Side-chain replacements in a minibinder against a peptidase C39-like protein

The site on this target, a peptidase C39-like domain-containing protein from Nocardioidaceae, poses a problem of mixed chemistry. Tryptophan, proline and leucine side chains lie among arginines and exposed backbone, so a binder has to cover nonpolar surface without stranding polar groups away from water. All structures and binding effects described here are predicted by computation, and none is measured in a laboratory.

Target sequence: MSEDWPERVFRERLVQPDRVSCGATVLVVARMILDHGYGEYIGAAPSVPDRFREEVLAMHRRVTAPVDRGRLQLPWPRALGTPPWAVARQLGDRDVRWIRTSPATGYDAIAAATREHQPVPVYVGSRWLPRHVVLALGEHEGALRFFEPARGRLVDVSRTEFASARLGLAGWDHAWWAVLPD

Starting binder, 68 residues: MENLFDMSKEDLKKLREKYRKIFYEAYGGMDDFIDILVAGEFVDLLYEQHGGDISEEEIEKFLEKYYN

Backbone model:
């Protein structure tokens, strides 16, 4: 019997451990959704929040290391969170797509990917800079549903809100990049 | 280093070009993202100068000055 991992993550109040680990947090949640055994490993722990935190910190070290999956990583400011190419590598051969100038098209591509059961990391921020990473999970009542890792919450964003830079995801309104399956 | 909030636009421009050169050497032909990387580095410097006590509003005010 499958369980809806996004609702369970919200119910367990699983949040990012610190300001810079939002990318790693969405990657762990994405893996829990995509790999049933991994989800079971975390969910069966004596303390689910502790196991989750350990996995996020390990993921963060991996995606910010000088060498990730046999590849050297270029320097990346911590204020920008996790490098988007490292996120893309962790989810397979994904594509980092600039959606800042075409947010309506970006919304449609994200929605299409979630219909194929592929959760999508989305970089969000102010008008000046990407500052945070969230995870698009699927469509709910005509909107995209996101896991927001700073509070461990599910947030629905309509196409109109997304296209007009009114995301409201942890206070960030602009979508910058989407890490889409090719 | 001088407090970034107090730095003149002239001095900020000089510092920005220093970091632009550093990131350009690391990334080469990735010109599309160099300004984002440099701005991100300045946010890192703000956190270092203020010990993590800086507010998001103060960071955005700095970025507005940075981008003009």
């Amino acid at each position: 019997m499958s369980e809806d991992w996004p609702e369970r993550v919200f119910r367990e109040r699983l949040v990012q451990p610190d300001r810079v680990s939002c990318g790693a947090t969405v990657l762990v949640v994405a893996r829990m959704i995509l790999d049933h055994g991994y989800g079971e490993y975390i969910g069966a722990a004596p303390s689910v929040p502790d196991r989750f935190r350990e996995e996020v910190l390990a993921m963060h070290r991996r995606v910010t290391a000088p060498v990730d999956r046999g590849r050297l990583q270029l320097p990346w400011p911590r204020a920008l969170g996790t490098p988007p190419w490292a996120v893309a590598r962790q989810l397979g051969d994904r594509d980092v797509r600039w959606i800042r100038t075409s947010p309506a098209t970006g919304y449609d591509a994200i929605a299409a990917a979630t219909r194929e059961h592929q959760p999508v990391p989305v970089y969000v921020g102010s008008r000046w800079l990407p500052r945070h990473v969230v995870l698009a999970l699927g469509e709910h009542e005509g909107a995209l549903r996101f896991f927001e890792p700073a509070r461990g919450r599910l947030v629905d964003v309509s196409r109109t809100e997304f296209a007009s830079a009114r995301l409201g995801l942890a206070g960030w309104d602009h979508a910058w990049w989407a890490v889409l399956p090719d | 280093m001088e407090n970034l909030f107090d730095m003149s636009k002239e001095d900020l421009k000089k510092l920005r070009e220093k970091y632009r050169k550093i990131f350009y050497e690391a990334y080469g032909g990735m010109d599309d993202f160099i300004d984002i990387l440099v701005a991100g580095e300045f946010v890192d410097l703000l956190y270092e100068q203020h010990g993590g006590d800086i507010s998001e509003e103060e960071i955005e005010k700095f970025l507005e000055k940075y981008y003009n």

In the starting model, binder helix 1 lies against target L74, P75, P77 and W85. Helix 2 runs along target residues 76 to 80 and reaches W98, W176 and W177, while helix 3 meets target S126, W128, L129 and R131. Each mutant is built from the incumbent, the best design so far, and compared with it.

Following G40T, D44Q and E60N, the complex is predicted to be far less stable. In helix 2, threonine adds bulk against target P77, A79 and L80, which glycine only grazes. Binder D44 hydrogen-bonds to the backbone of target R78 and A79, whereas glutamine keeps only the A79 bond. In helix 3, N60 loses the hydrogen bond to target S126. Crowding and lost hydrogen bonds may both contribute.

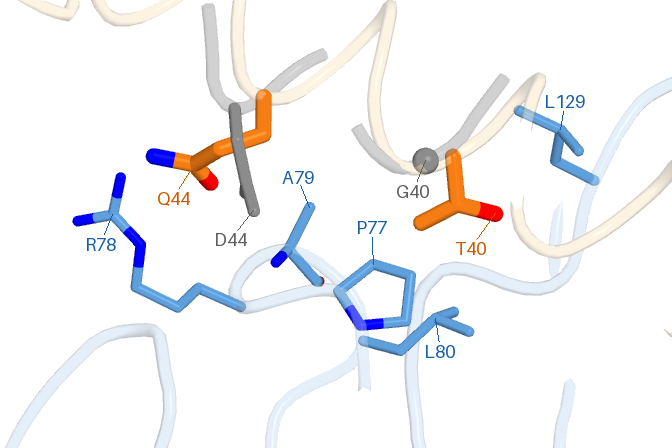
D44Q and G40T beside target P77, R78, A79, L80 and L129, with old side chains gray, new ones orange and target residues blue. Only one of the repeated predictions is pictured each time, with dashes for its possible hydrogen bonds; the discussion ignores those that don't recur across predictions.

Swapping in E2K, E41Q and Y47K leaves predicted binding about as strong, and the incumbent stays. Binder position 2 has no lasting target contact, and position 41 only brushes target P77. In helix 2, K47 gives up tyrosine's packing on target R19 and hydrogen bond to R131, and places a positive charge near R131. The tyrosine contacts therefore appear dispensable.

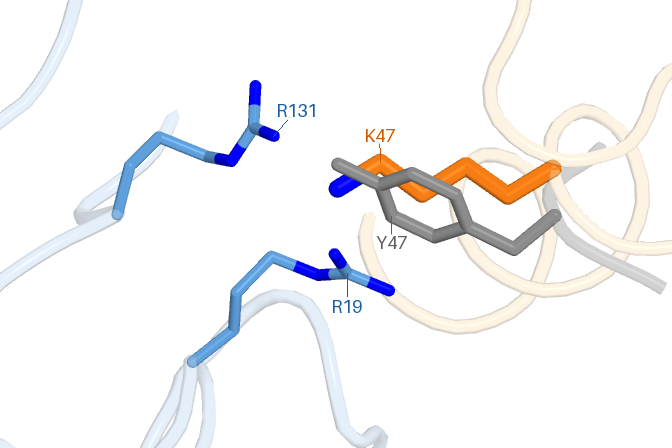
Y47K with target R19 and R131.

With F23I, F33V and I59W, predicted binding goes down sharply. The replacements remove binder rings that rest on target P77 and W177, and put a bulky tryptophan in helix 3 where isoleucine skims target R131. The mutant cannot be placed reliably on the target, so no new contacts are available to explain the loss.

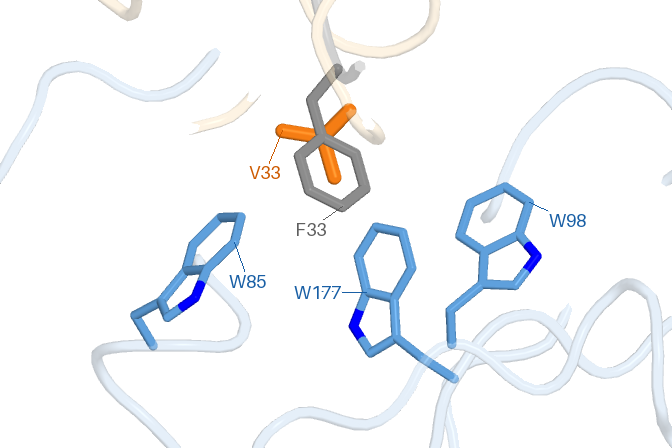
F33V with target W85, W98 and W177.

Compared with the incumbent, Y27I and D44R produce looser predicted binding. Binder Y27, in helix 1, lies against target L74, P75 and W85 and hydrogen-bonds to the P75 backbone, while isoleucine reaches only L74. Binder R44 loses the backbone bonds to target R78 and A79. A short carboxylate can accept hydrogen bonds from backbone amides and arginine cannot, which plausibly accounts for part of the cost.

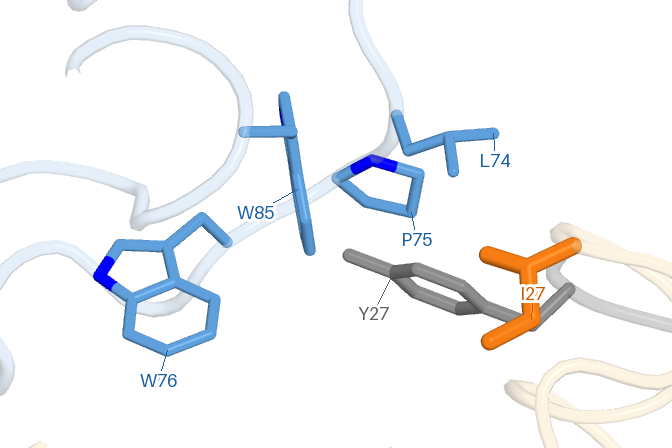
Y27I with target L74, P75, W76 and W85.

After Y27D, I36V and A39S, the modelled complex is less stable. Aspartate retains only a glancing contact with target L74. In helix 2, the shorter V36 no longer reaches target W98 or W176, and the polar S39 scarcely meets target L129. Each replacement reduces nonpolar coverage, a likely cause that cannot be apportioned among them.

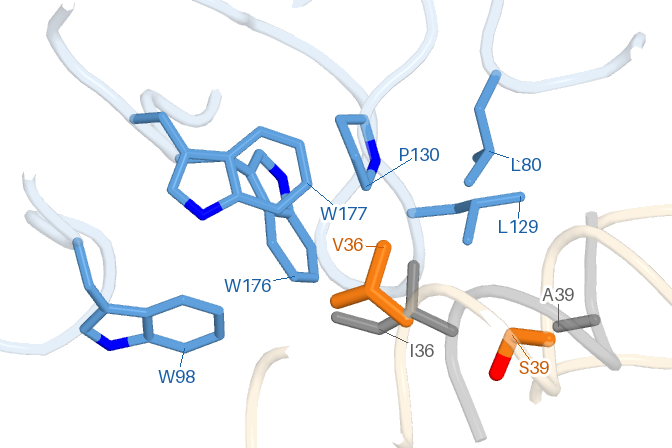
I36V and A39S with target L80, W98, L129, P130, W176 and W177.

Introducing F23Y and Y47E gives a stronger predicted binder, which becomes the incumbent. In helix 1, Y23 keeps the contact with target P77 and extends to P75, consistent with the tendency of aromatic rings to stack on prolines. Binder E47 hardly touches target R19 and R131, although its charge may complement them at a distance. Binder E60 gains a hydrogen bond to target W128 and binder E64 a salt bridge to target R127, while binder Y67 loses its bond to the target W128 backbone. Neither replacement can be credited alone.

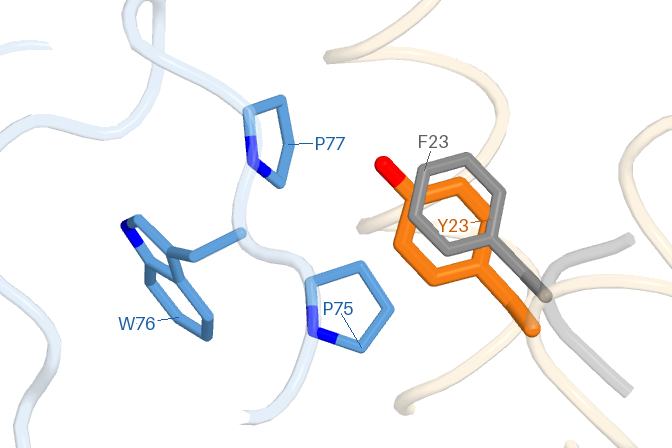
F23Y with target P75, W76 and P77.

For Y23I and L63R, computed binding falls steeply. Binder I23 trades target P75 and P77 for L74, and binder A26 and Y27 also lose their packing on P75. In helix 3, R63 keeps target W128 but loses L129. New helix 2 contacts apparently cannot offset the disturbance of helix 1 and the arrival of a charge on a nonpolar patch.

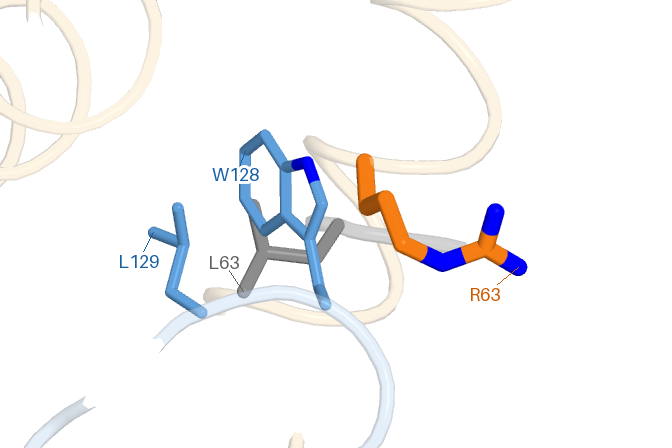
L63R with target W128 and L129.

Relative to the incumbent, V43Y and E60V loosen predicted binding. In helix 2, Y43 keeps target A79, adds L129 and R131, and hydrogen-bonds to R131. However, V60 loses the hydrogen bonds to target S126 and W128, binder A39 and L63 come off target L129, and binder I36 comes off target W177. The larger ring may gain its contacts at its neighbors' expense.

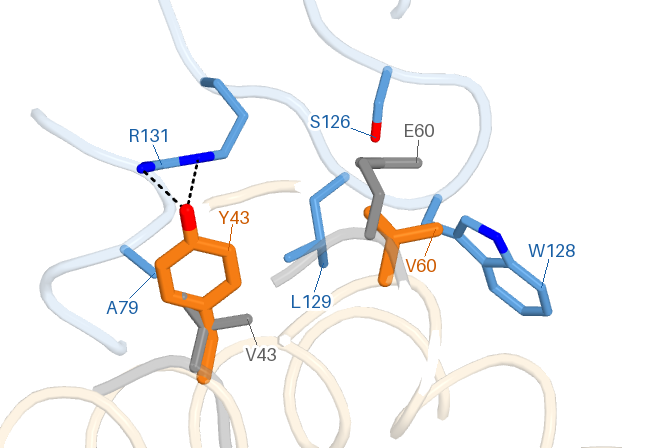
V43Y and E60V with target A79, S126, W128, L129 and R131.

Following F33I and L37A, the complex is predicted to be about equally stable, and the incumbent is retained. Binder position 33 keeps target W76 but exchanges W98 and W177 for W85. Further along helix 2, alanine keeps target W76 and gives up P77. Either these smaller nonpolar residues are both tolerated here or their effects cancel.

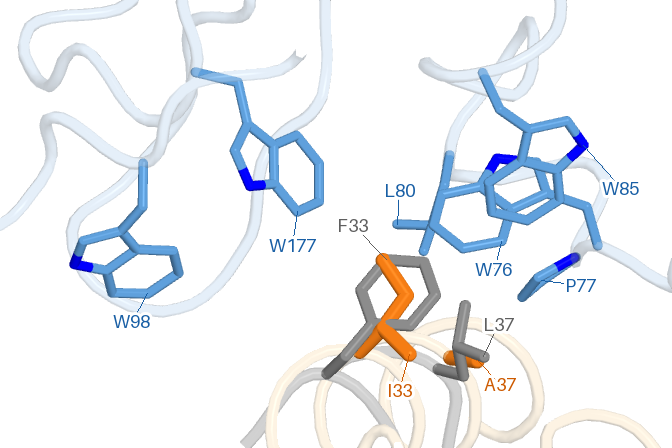
F33I and L37A with target W76, P77, L80, W85, W98 and W177.

Swapping in K13R, D32E and L37A yields a stronger predicted binder, and all three are carried forward. Binder R13 makes no persistent target contact, and E32, in a loop, only skims target W98. A37 again keeps target W76 without P77, and the retained binder F33 now also reaches target P84 and V96. A smaller residue at 37 may let that ring settle further in, though other contacts are lost, including that of binder Y23 with target P77, and L37A is not tested alone.

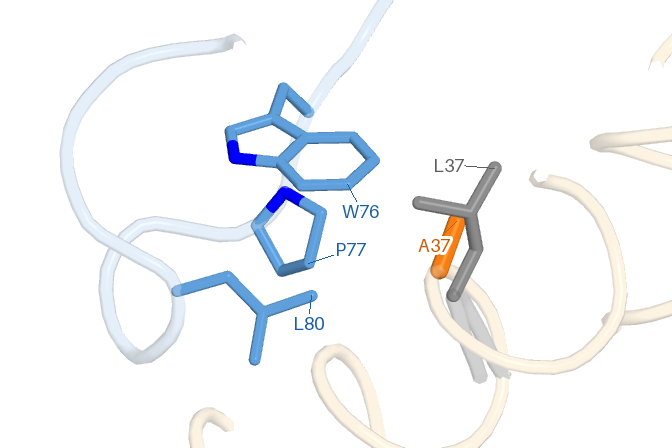
L37A with target W76, P77 and L80.

With F33L and Y67F, predicted binding goes down. Binder F33 sits among target W76, P84, W85, V96, W98 and W177, of which leucine reaches only W76 and W177. In helix 3, F67 rests on target W128 just as tyrosine does. Poorer filling of the pocket around position 33 is the likelier cause.

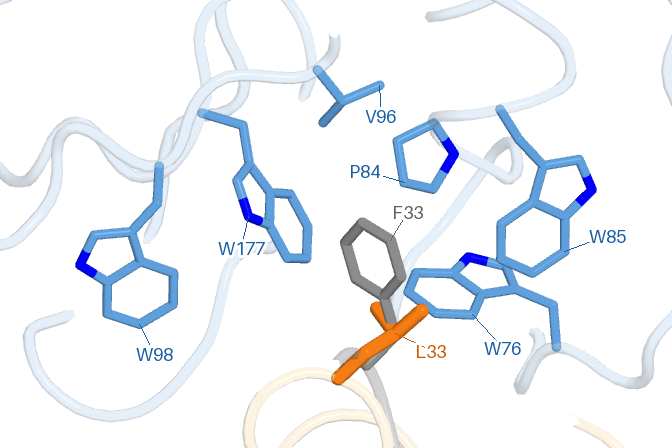
F33L with target W76, P84, W85, V96, W98 and W177.

Against the incumbent, A26I, F33L and I36V produce looser modelled binding. In helix 1, I26 adds target L74, but binder Y23 and Y27 lose their packing on target P75, which suggests crowding. L33 loses target P84, V96 and W98, and V36 exchanges target L129 for L80. The cost may be spread over both helices.

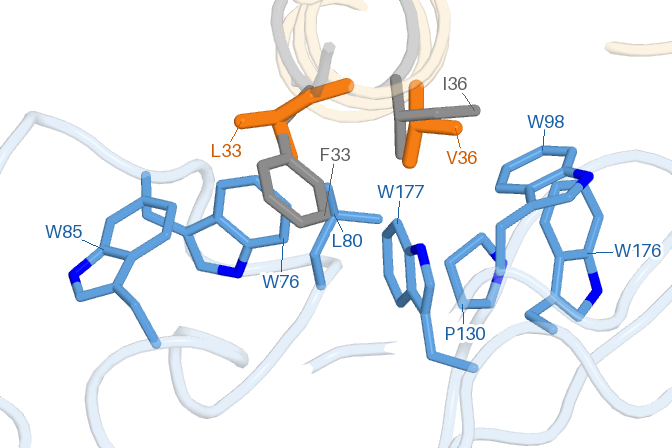
I36V and F33L with target W76, L80, W85, W98, P130, W176 and W177.

After F5L and Y67F, predicted stability of the complex is essentially unchanged, and neither is adopted. Binder position 5 lies in a loop with no regular target contact, and F67 still covers target W128. The tyrosine hydroxyl seems unnecessary, which points further to F33L as the source of the loss when it is paired with Y67F.

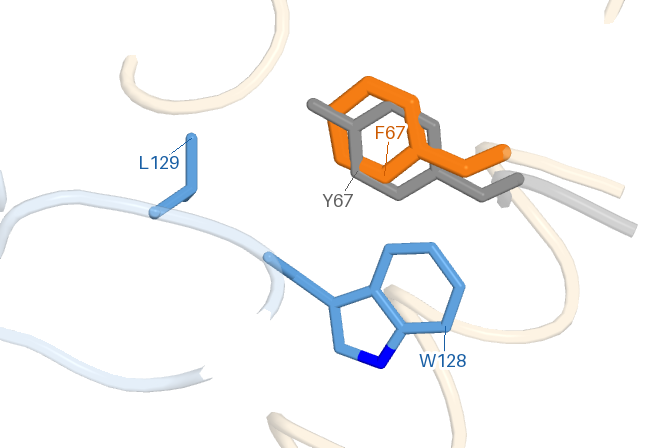
Y67F with target W128 and L129.

Introducing D6E, D11E and K21E leaves a binder predicted to be about as good, so the incumbent stands. None of these loop and helix 1 positions engages the target steadily before or after, which probably explains why even the charge reversal at 21 is tolerated.

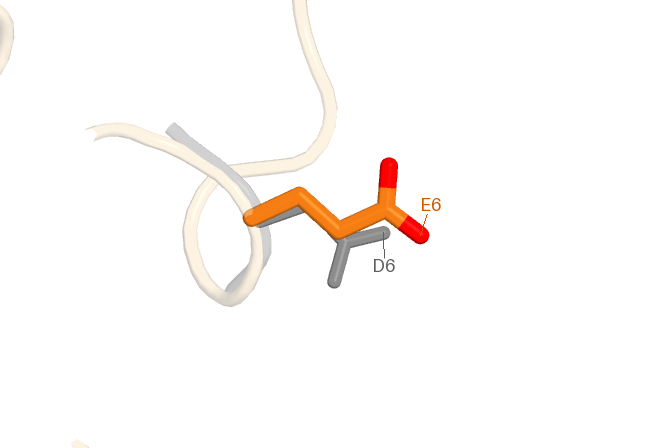
D6E, with no target residue near enough to be drawn.

For Y23N, D31M and E32W, predicted binding drops greatly. Binder W32 gains packing on target W98, while its loop neighbor M31 finds no lasting partner. N23 loses target P75, binder A26 and Y27 stop packing there too, and binder F33 loses target V96. The weakened seating of helix 1 seems to outweigh the new tryptophan contact.

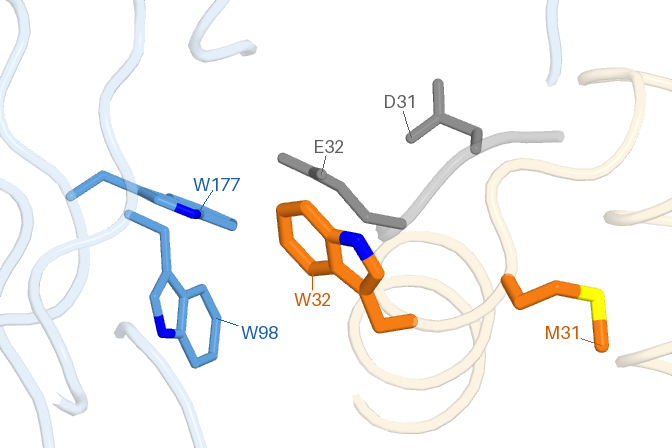
E32W and D31M with target W98 and W177, the old binder overlaid on the new pose.

Compared with the incumbent, A39N and N68L give looser computed binding. N39 still meets target L129, but presents a polar amide to a nonpolar side chain. At the binder's C terminus, L68 loses a faint contact with target W128, and elsewhere binder E60 loses its hydrogen bond to target S126. The polarity mismatch and the lost bond are both plausible causes.

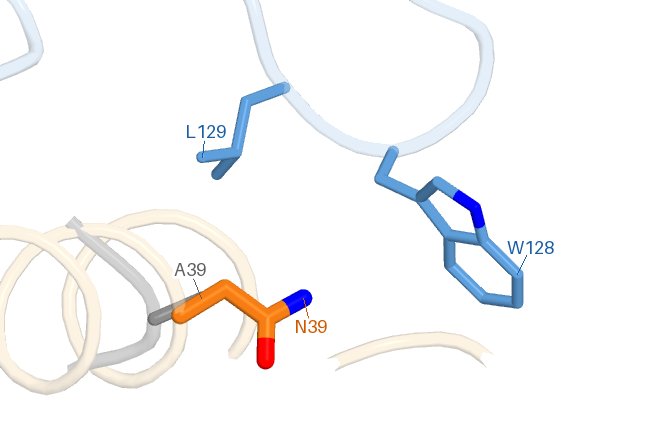
A39N with target W128 and L129.

Following Y27F, F33V and E64V, the complex is predicted to be less stable. Lacking a hydroxyl, F27 cannot bond to the target P75 backbone, although it packs against L74, W76 and W85. V33 retains only target W76 and W85. Binder position 64 stays marginal to target W128, and binder E60 loses its bond to target S126. The missing hydrogen bonds and the underfilled pocket probably share the cost.

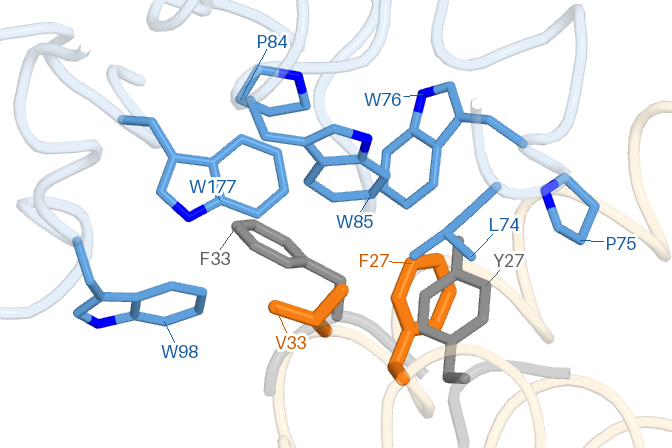
Y27F and F33V with target L74, P75, W76, P84, W85, W98 and W177.

The best design overall carries K13R, F23Y, D32E, L37A and Y47E. Its interface is modelled with confidence, and it is predicted to bind far better than the starting design.

Final binder: MENLFDMSKEDLRKLREKYRKIYYEAYGGMDEFIDIAVAGEFVDLLEEQHGGDISEEEIEKFLEKYYN

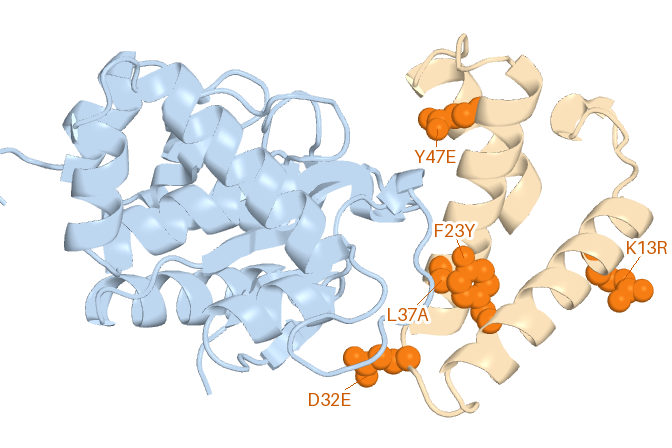
The final complex, with the target pale blue, the binder pale orange and side chains that differ from the start as orange spheres.

The predictions favor a binder that covers this target's prolines and tryptophans while satisfying its exposed backbone, although every mutant combines replacements and single-position preferences remain inferences. In helix 1, they favor tyrosines at 23 and 27 around target P75, with a small A26 beside them and Y27 bonded to the target backbone. In helix 2, they favor F33 and I36 in the tryptophan-rich pocket, alongside a small A37. Isoleucine at 33 is tolerated together with L37A, but does not bring the gain seen in the mutant that keeps the ring. Compact A39, G40 and V43 suit the close approach to target L129 and A79, and D44 suits the backbone of target R78 and A79. In helix 3, the favored design pairs E56, which is never varied, with target R131, bonds E60 to target S126, and covers target W128 with L63 and an aromatic ring at 67.

The predictions disfavor mutants that remove the ring at binder position 23 or 27, shorten I36, replace D44 or E60, add bulk at 26, 40 or 43, or put polar side chains at 39 or 63. They tolerate the changes tried away from the interface, and they tend not to reward a new contact that comes with the loss of established packing on target P75 or L129.